# Substitutions in a minibinder against MbtN

The target was the acyl-[acyl-carrier-protein] dehydrogenase MbtN from Mycolicibacterium.

Target sequence: MGAADHLVARAGTGLAAISWGLAHERMSIAGQVASSCQRVLGVTHARMLARRQFGSTLFEHQALRMRMADLQARVDLLRHGLDGIAAAGRLDLRAAAAVKVTAARLGEEVLSECMHLFGGSGYLVDETPLGRWWRDMKLARVGGGTDEVLWELVAAGMKPDVDGYAEMVRDAAR

Starting minibinder: MSEEEVRERLEEIEERLEEIAERAEEDPSEEASREAYREVLRLLFEFWDVVMDYPDYSPGFPEADALEYNLLAAALAFRAR

The two are predicted to dock like this:
Amino acid sequence: MGAADHLVARAGTGLAAISWGLAHERMSIAGQVASSCQRVLGVTHARMLARRQFGSTLFEHQALRMRMADLQARVDLLRHGLDGIAAAGRLDLRAAAAVKVTAARLGEEVLSECMHLFGGSGYLVDETPLGRWWRDMKLARVGGGTDEVLWELVAAGMKPDVDGYAEMVRDAAR
Amino acid sequence: MSEEEVRERLEEIEERLEEIAERAEEDPSEEASREAYREVLRLLFEFWDVVMDYPDYSPGFPEADALEYNLLAAALAFRAR
């Protein structure tokens, strides 16, 4: 039961409440994806250390290690972004859209790459831990808004540097 | 991590949410509301770390679904203040 029930009774109603409800759902999806990615990367890393190919662990192969490092770096940035949004103490609709679409796309990429590193067994949903996260990541791409919907919200806030562009064009003509 | 351990960690998160709500009722200022909002969002991300550390989690796990709902409702309420 908890405090949230009586706090909700104090919230506004109508269209504004629906818009802010969606924004918080988008934040929750982004948090879910970020946590899932960290778990998937950790499990995949352990798998790579346990499996040998050509006398070396998979993690000792530089190309594979670099792919894992790239994914980990981007997940770290996503988690820092979530921390920064929380610390700001005010969520706007554009920020929620931006972080959700970014998280969902990164999550799909993390899972796809890690499934390839499981050598096919990651495609058998019932036989690997990645199968659960694979389904969850697919749902994250649709829940809370599709990429196109969320990118429209981001695009609405973009600002062109019209004066800067005009100055560059004048300077190049000289 | 076992199902019992997950339930214990989720209970700890729920207790922290109750504490945030109690403090917010005692101090209705805009500054306190904004701090409560920060705390609830951090707690929401901690919630997902707990849930995703549980290997047998699936959607429909009642304690997790209920707590996520309460965290979202609290965030919405503090944002509205």

All structures and changes in binding were computed, and none was checked by experiment.

## Binder helices 3 and 1

Once A75Y was made, the predicted interaction with the target was severely undermined. Binder Ala75, in helix 3, had rested against target His24, whereas the tyrosine variant could not be placed reliably. A site that suited a methyl group probably lacked room for an aromatic ring, and the starting sequence remained the working design.

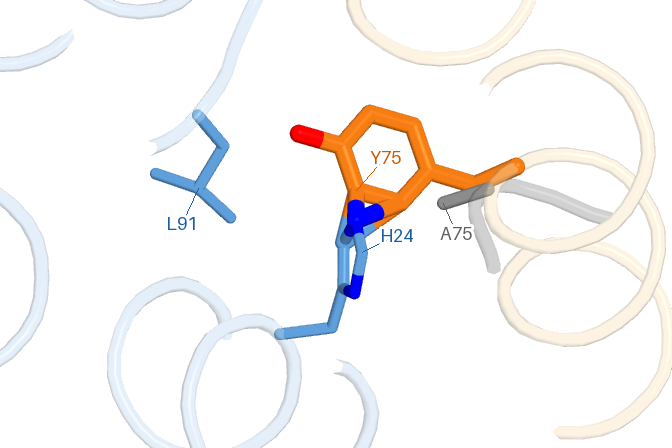
A75Y is shown near target His24 and Leu91, with the old side chain gray, the new one orange and target residues blue. The close-ups each come from a single predicted structure, whose polar contacts are dashed; a bond that most other predictions lack is treated as absent in the text.

The E14M variant was predicted to bind about as well as the working design. Neither glutamate nor methionine at this helix 1 position made a lasting target contact, which probably explained why removing the charge mattered little. Glu14 was retained.

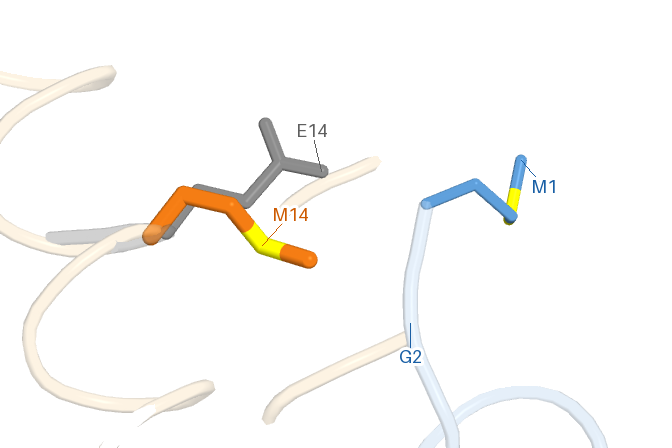
E14M is shown with target Met1 and Gly2.

After R79K, the computed affinity was lower. Binder Arg79, in helix 3, had lain against target Trp20 and His24, but lysine reached only Trp20. Elsewhere, binder Phe45 gained contact with target Ala86, while binder Arg34 lost its hydrogen bond to the target Ala88 backbone. Arginine, whose flat guanidinium group may have suited the rings better, was kept.

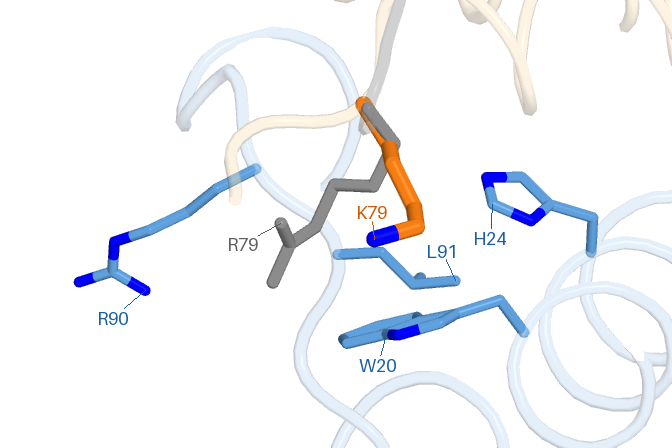
R79K is shown with target Trp20, His24, Arg90 and Leu91.

Relative to the working design, L76Y was predicted to favor complex formation. Binder Leu76, in helix 3, had touched target Trp20, and tyrosine extended the contact to Ala17 and His24. Binder Arg79 also reached target Leu91. The broader packing apparently outweighed the loss of the hydrogen bond from binder Arg34 to the target Ala88 backbone, and L76Y was carried forward.

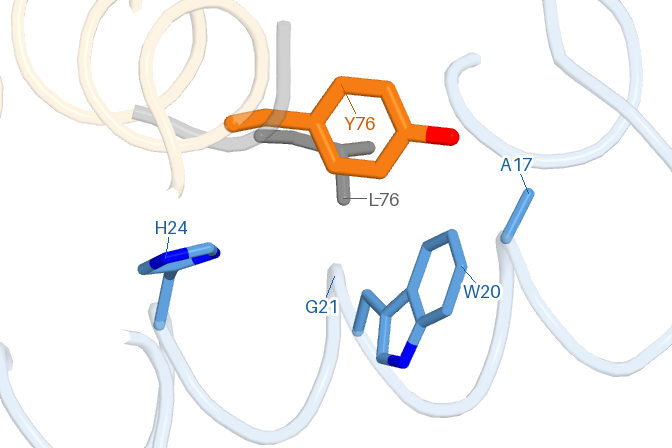
L76Y is shown with target Ala17, Trp20, Gly21 and His24.

## The central face of helix 2

With L41K+L44F, interaction with the target was expected to be strongly disfavored. Binder Leu41 had packed against target Met27 and Ala86, and binder Leu44 against target Ser28; the variant gave no dependable model of the complex. A charge on a nonpolar patch or crowding by the new ring could have been responsible. The effects were not separated, and both substitutions were discarded.

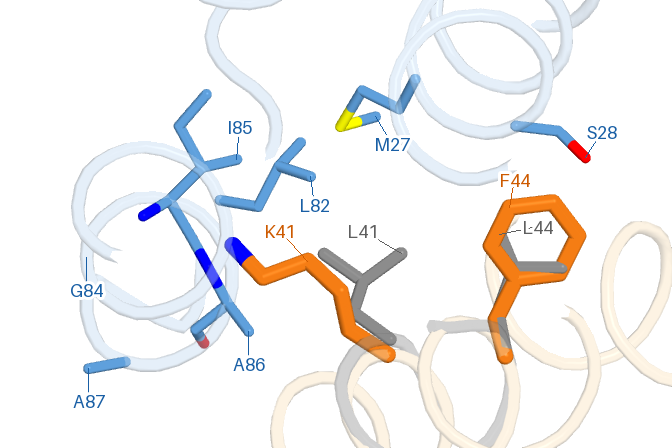
L41K+L44F is overlaid on the earlier pose, with target residues including Met27, Ser28 and Ala86.

F45Y left the binder's modelled hold on the target far looser. Binder Phe45 had sat among target Met27, Gly31, Leu82 and Ala86, but with tyrosine no convincing arrangement emerged. The only addition was a hydroxyl group, which suggested that this nonpolar pocket offered it neither space nor a hydrogen-bonding partner. The variant was dropped.

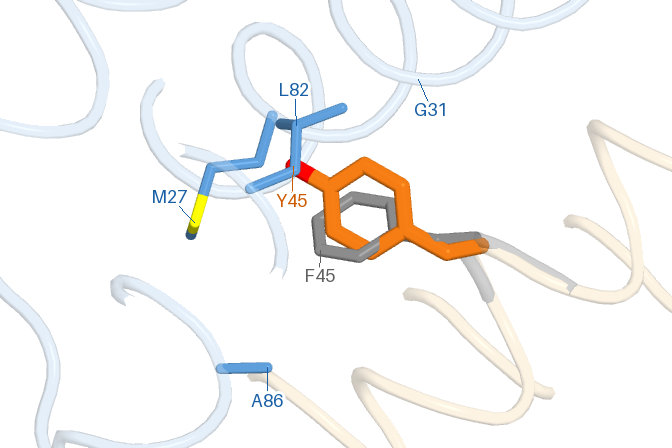
F45Y is overlaid on the earlier pose beside target Met27, Gly31, Leu82 and Ala86.

Once F45W+W48H was introduced, the predicted interaction was greatly weakened. Binder Phe45 had occupied the nonpolar pocket, while binder Trp48 had hydrogen-bonded to the side chain and backbone of target Ser28 and covered Gly31 and Gln32. The variant's position on the target was uncertain. Tryptophan may have overfilled the pocket, or histidine may have fallen short of the indole's contacts. Neither was adopted.

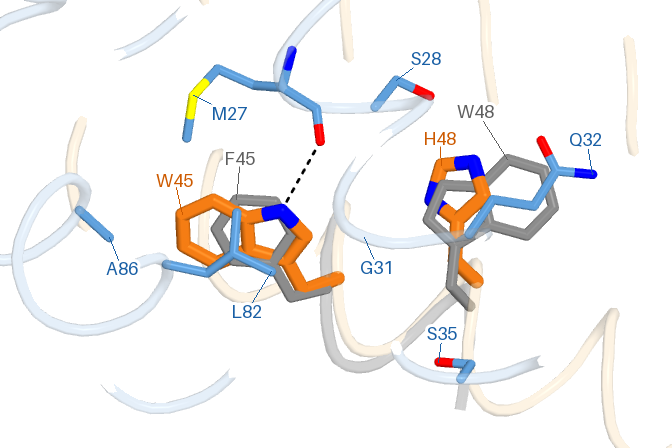
F45W+W48H is shown with target residues including Met27, Ser28, Gly31, Gln32 and Leu82.

## Helix 2, the adjoining loop and helix 3

The D56T+A75Q variant was predicted to bind far worse and had no well-defined binding mode. Binder Asp56, in the loop, had only grazed target Arg132, while binder Ala75 had met target His24. Together with A75Y, this suggested limited room at position 75, although losing a negative charge near Arg132 could also have contributed. The pair was rejected.

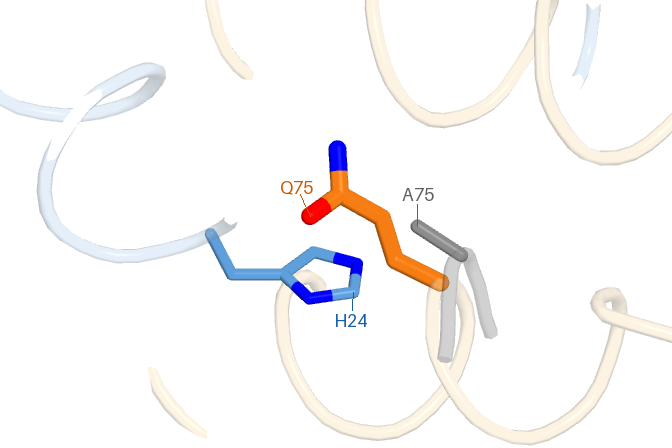
The A75Q substitution is shown with target His24.

After L41S, the predicted affinity was much lower. Binder Leu41 had covered target Met27 and Ala86, and the serine variant could not be positioned with confidence. A small polar side chain probably failed to bury this patch. The earlier variant containing lysine here was also consistent with a need for hydrophobic packing, and Leu41 stayed.

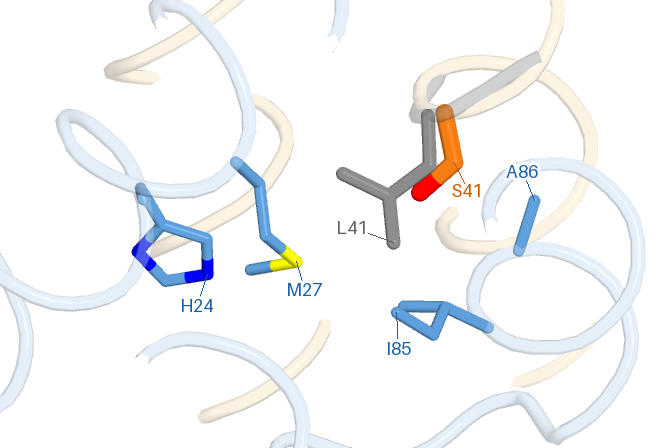
L41S is overlaid on the earlier pose beside target His24, Met27, Ile85 and Ala86.

Compared with the working design, Y57W was predicted to disfavor complex formation. Binder Tyr57, in the loop, had leaned on target Arg132, whereas tryptophan made only marginal contact. The larger ring perhaps could not settle against the arginine in the same orientation. Tyrosine was retained.

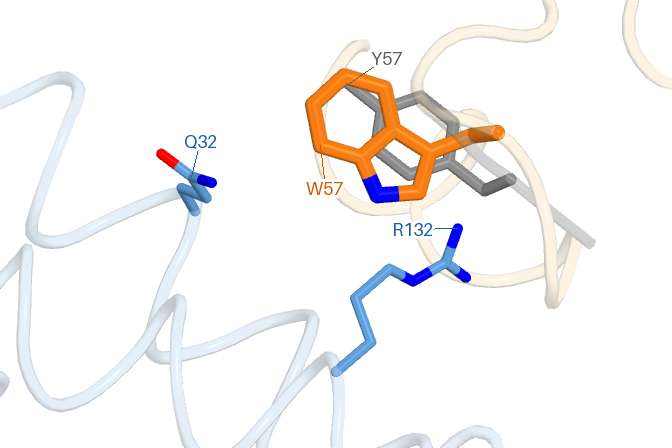
Y57W is shown with target Gln32 and Arg132.

With F45I, interaction with the target was expected to be favored. Binder Ile45 kept contact with target Met27 and Leu82 but gave up Gly31 and Ala86. Nearby, binder Leu41 reached target Leu91, and binder Arg38 gained packing against target Ala88 while losing its hydrogen bond to the Ala87 backbone. Binder Tyr37 lost contact with target Arg90 and Leu91.

These exchanges did not by themselves explain the gain. A compact nonpolar side chain may have fitted the pocket more easily, in keeping with the tyrosine and tryptophan variants. F45I joined L76Y in the working design.

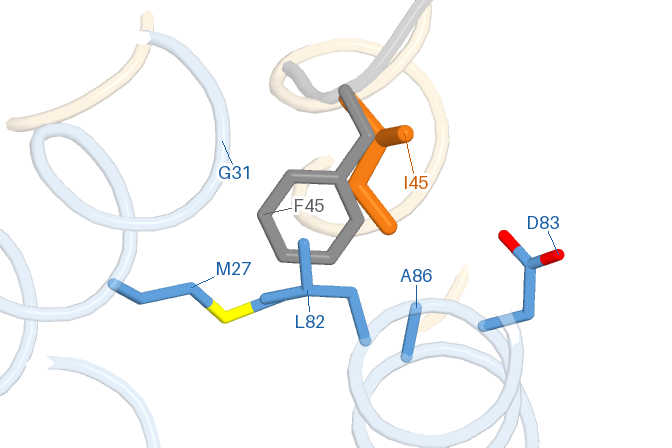
F45I is shown with target Met27, Gly31, Leu82, Asp83 and Ala86.

M52R left the binder's computed grip on the target much weaker. Binder Met52, late in helix 2, had stretched across target Gln32, Ser35 and Ser36, but arginine yielded no trustworthy complex. Although these neighbors were polar, the site may not have accommodated a bulkier, positive group, particularly with target Arg39 nearby. Met52 was kept.

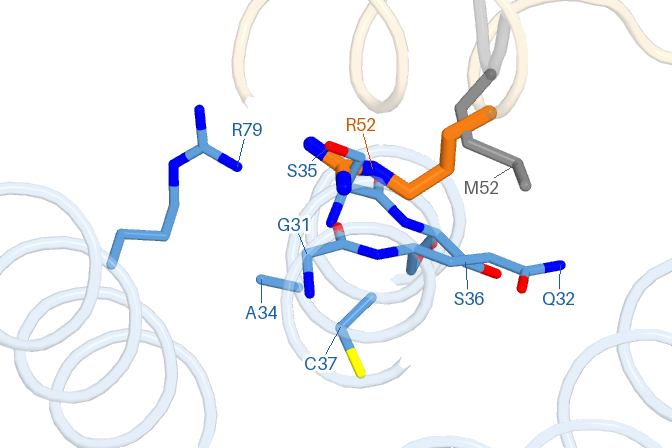
M52R is overlaid on the earlier pose, with target residues including Gln32, Ser35, Ser36 and Arg79.

Once L72N was made, the modelled interaction was sharply undermined. Binder Leu72, in helix 3, had packed against target His24; asparagine hydrogen-bonded to it instead, and the binder shifted. Binder Tyr37 lost its packing and hydrogen bond with His24 and bonded to target Trp20, while binder Leu41 parted from target Leu91.

Binder Trp48 gained packing against target Ser28, and binder Asp53 a backbone hydrogen bond with target Arg39. The new contacts apparently could not compensate for the disturbance around His24, so Leu72 remained.

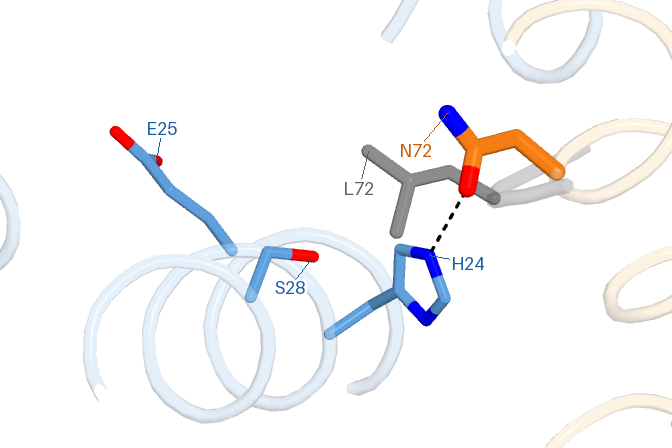
L72N is shown with target His24, Glu25 and Ser28.

For the Y57E variant, the prediction was much poorer binding. Binder Tyr57 only brushed target Arg132 in the working design, and with glutamate no reliable placement was found. So faint a contact did not explain so large a loss, but offering the arginine an opposite charge was evidently insufficient. The substitution was set aside.

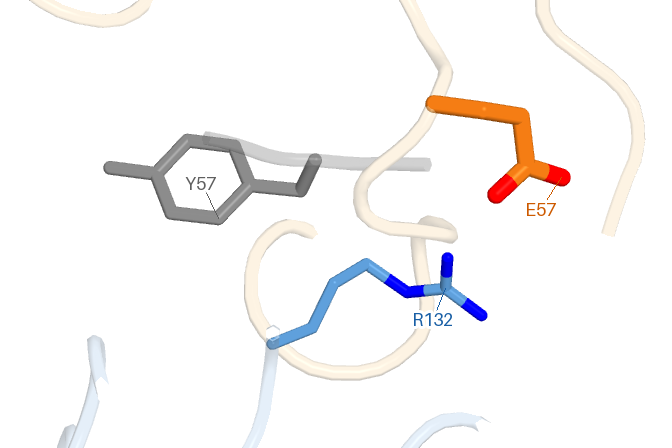
Y57E is overlaid on the earlier pose beside target Arg132.

After W48Y+Y76L, the expected affinity was far lower. Binder Trp48 had engaged target Ser28, Gly31 and Gln32, and binder Tyr76 had covered target Ala17, Trp20 and His24; the variant's contacts could not be assigned with confidence. Since Leu76 had supported a defined complex earlier, suspicion fell on the loss of the indole, although that change was not tested alone. Neither substitution was kept.

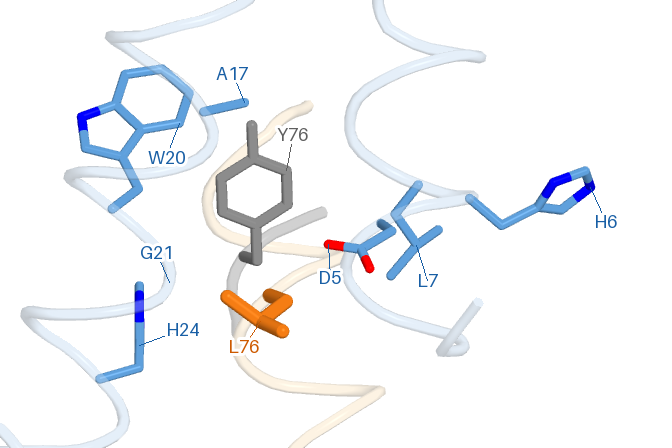
Y76L is shown with target residues including Ala17, Trp20, Gly21 and His24.

Relative to the working design, D53S+Y76L was predicted to favor complex formation. Binder Asp53, in helix 2, had scarcely reached target Arg39, and serine made no persistent contact. Binder Leu76 kept the tyrosine's contacts with target Trp20 and His24 and exchanged Ala17 for Gly21. Binder Met52 gained packing and a backbone hydrogen bond with target Arg39, and binder Pro55 a backbone hydrogen bond with target Trp133, while binder Leu41 lost target Leu91.

Serine may have let the end of helix 2 and the loop settle closer, but neither substitution could be credited separately. Both were carried forward.

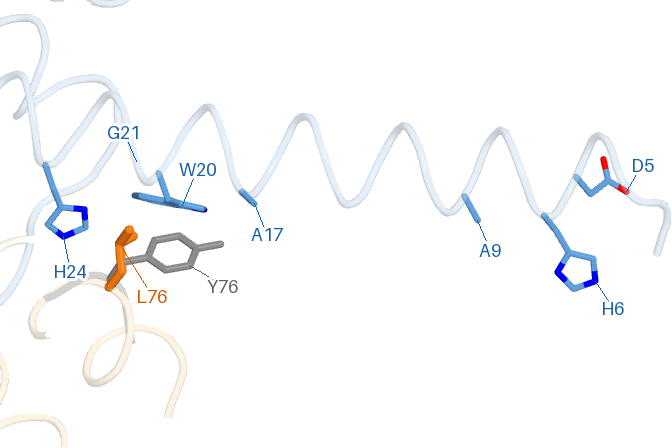
Y76L, from D53S+Y76L, is shown with target residues including Trp20, Gly21 and His24.

## The interface as a whole

The best design carried F45I+D53S, with position 76 restored to leucine, and was predicted to bind far better than the starting design.

Final sequence: MSEEEVRERLEEIEERLEEIAERAEEDPSEEASREAYREVLRLLIEFWDVVMSYPDYSPGFPEADALEYNLLAAALAFRAR

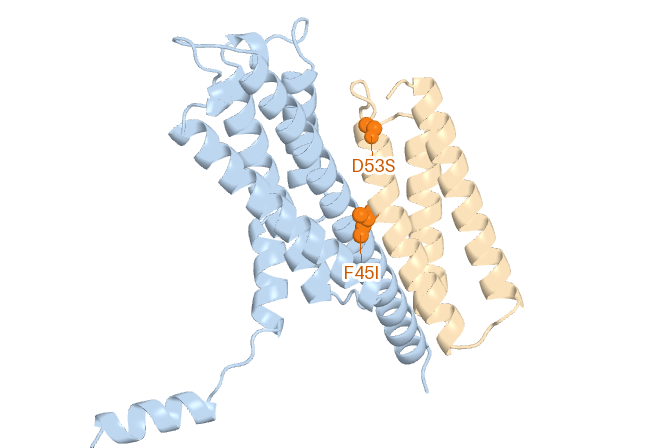
The final complex is shown with the target pale blue, the binder pale orange and side chains that differ from the start as orange spheres.

On binder helix 2, the predictions favored nonpolar Leu41 and compact Ile45 against the target patch of Met27, Leu82 and Ala86, with binder Trp48 at target Ser28 and binder Met52 along target Gln32 to Arg39. Binder Asp49 and Asp56 formed modelled salt bridges with target Arg79 and Arg132, respectively, though neither was varied alone. In the binder loop, tyrosine was preferred to tryptophan or glutamate at position 57.

Around target His24 and Trp20, the favored arrangement comprised binder Tyr37, hydrophobic Leu72, small Ala75, leucine or tyrosine at 76 depending on the other substitutions, and arginine rather than lysine at 79. The predictions argued against polar or charged replacements at binder positions 41, 45, 52 and 72, against added bulk at 45 and 75 and, less directly, against replacing Trp48.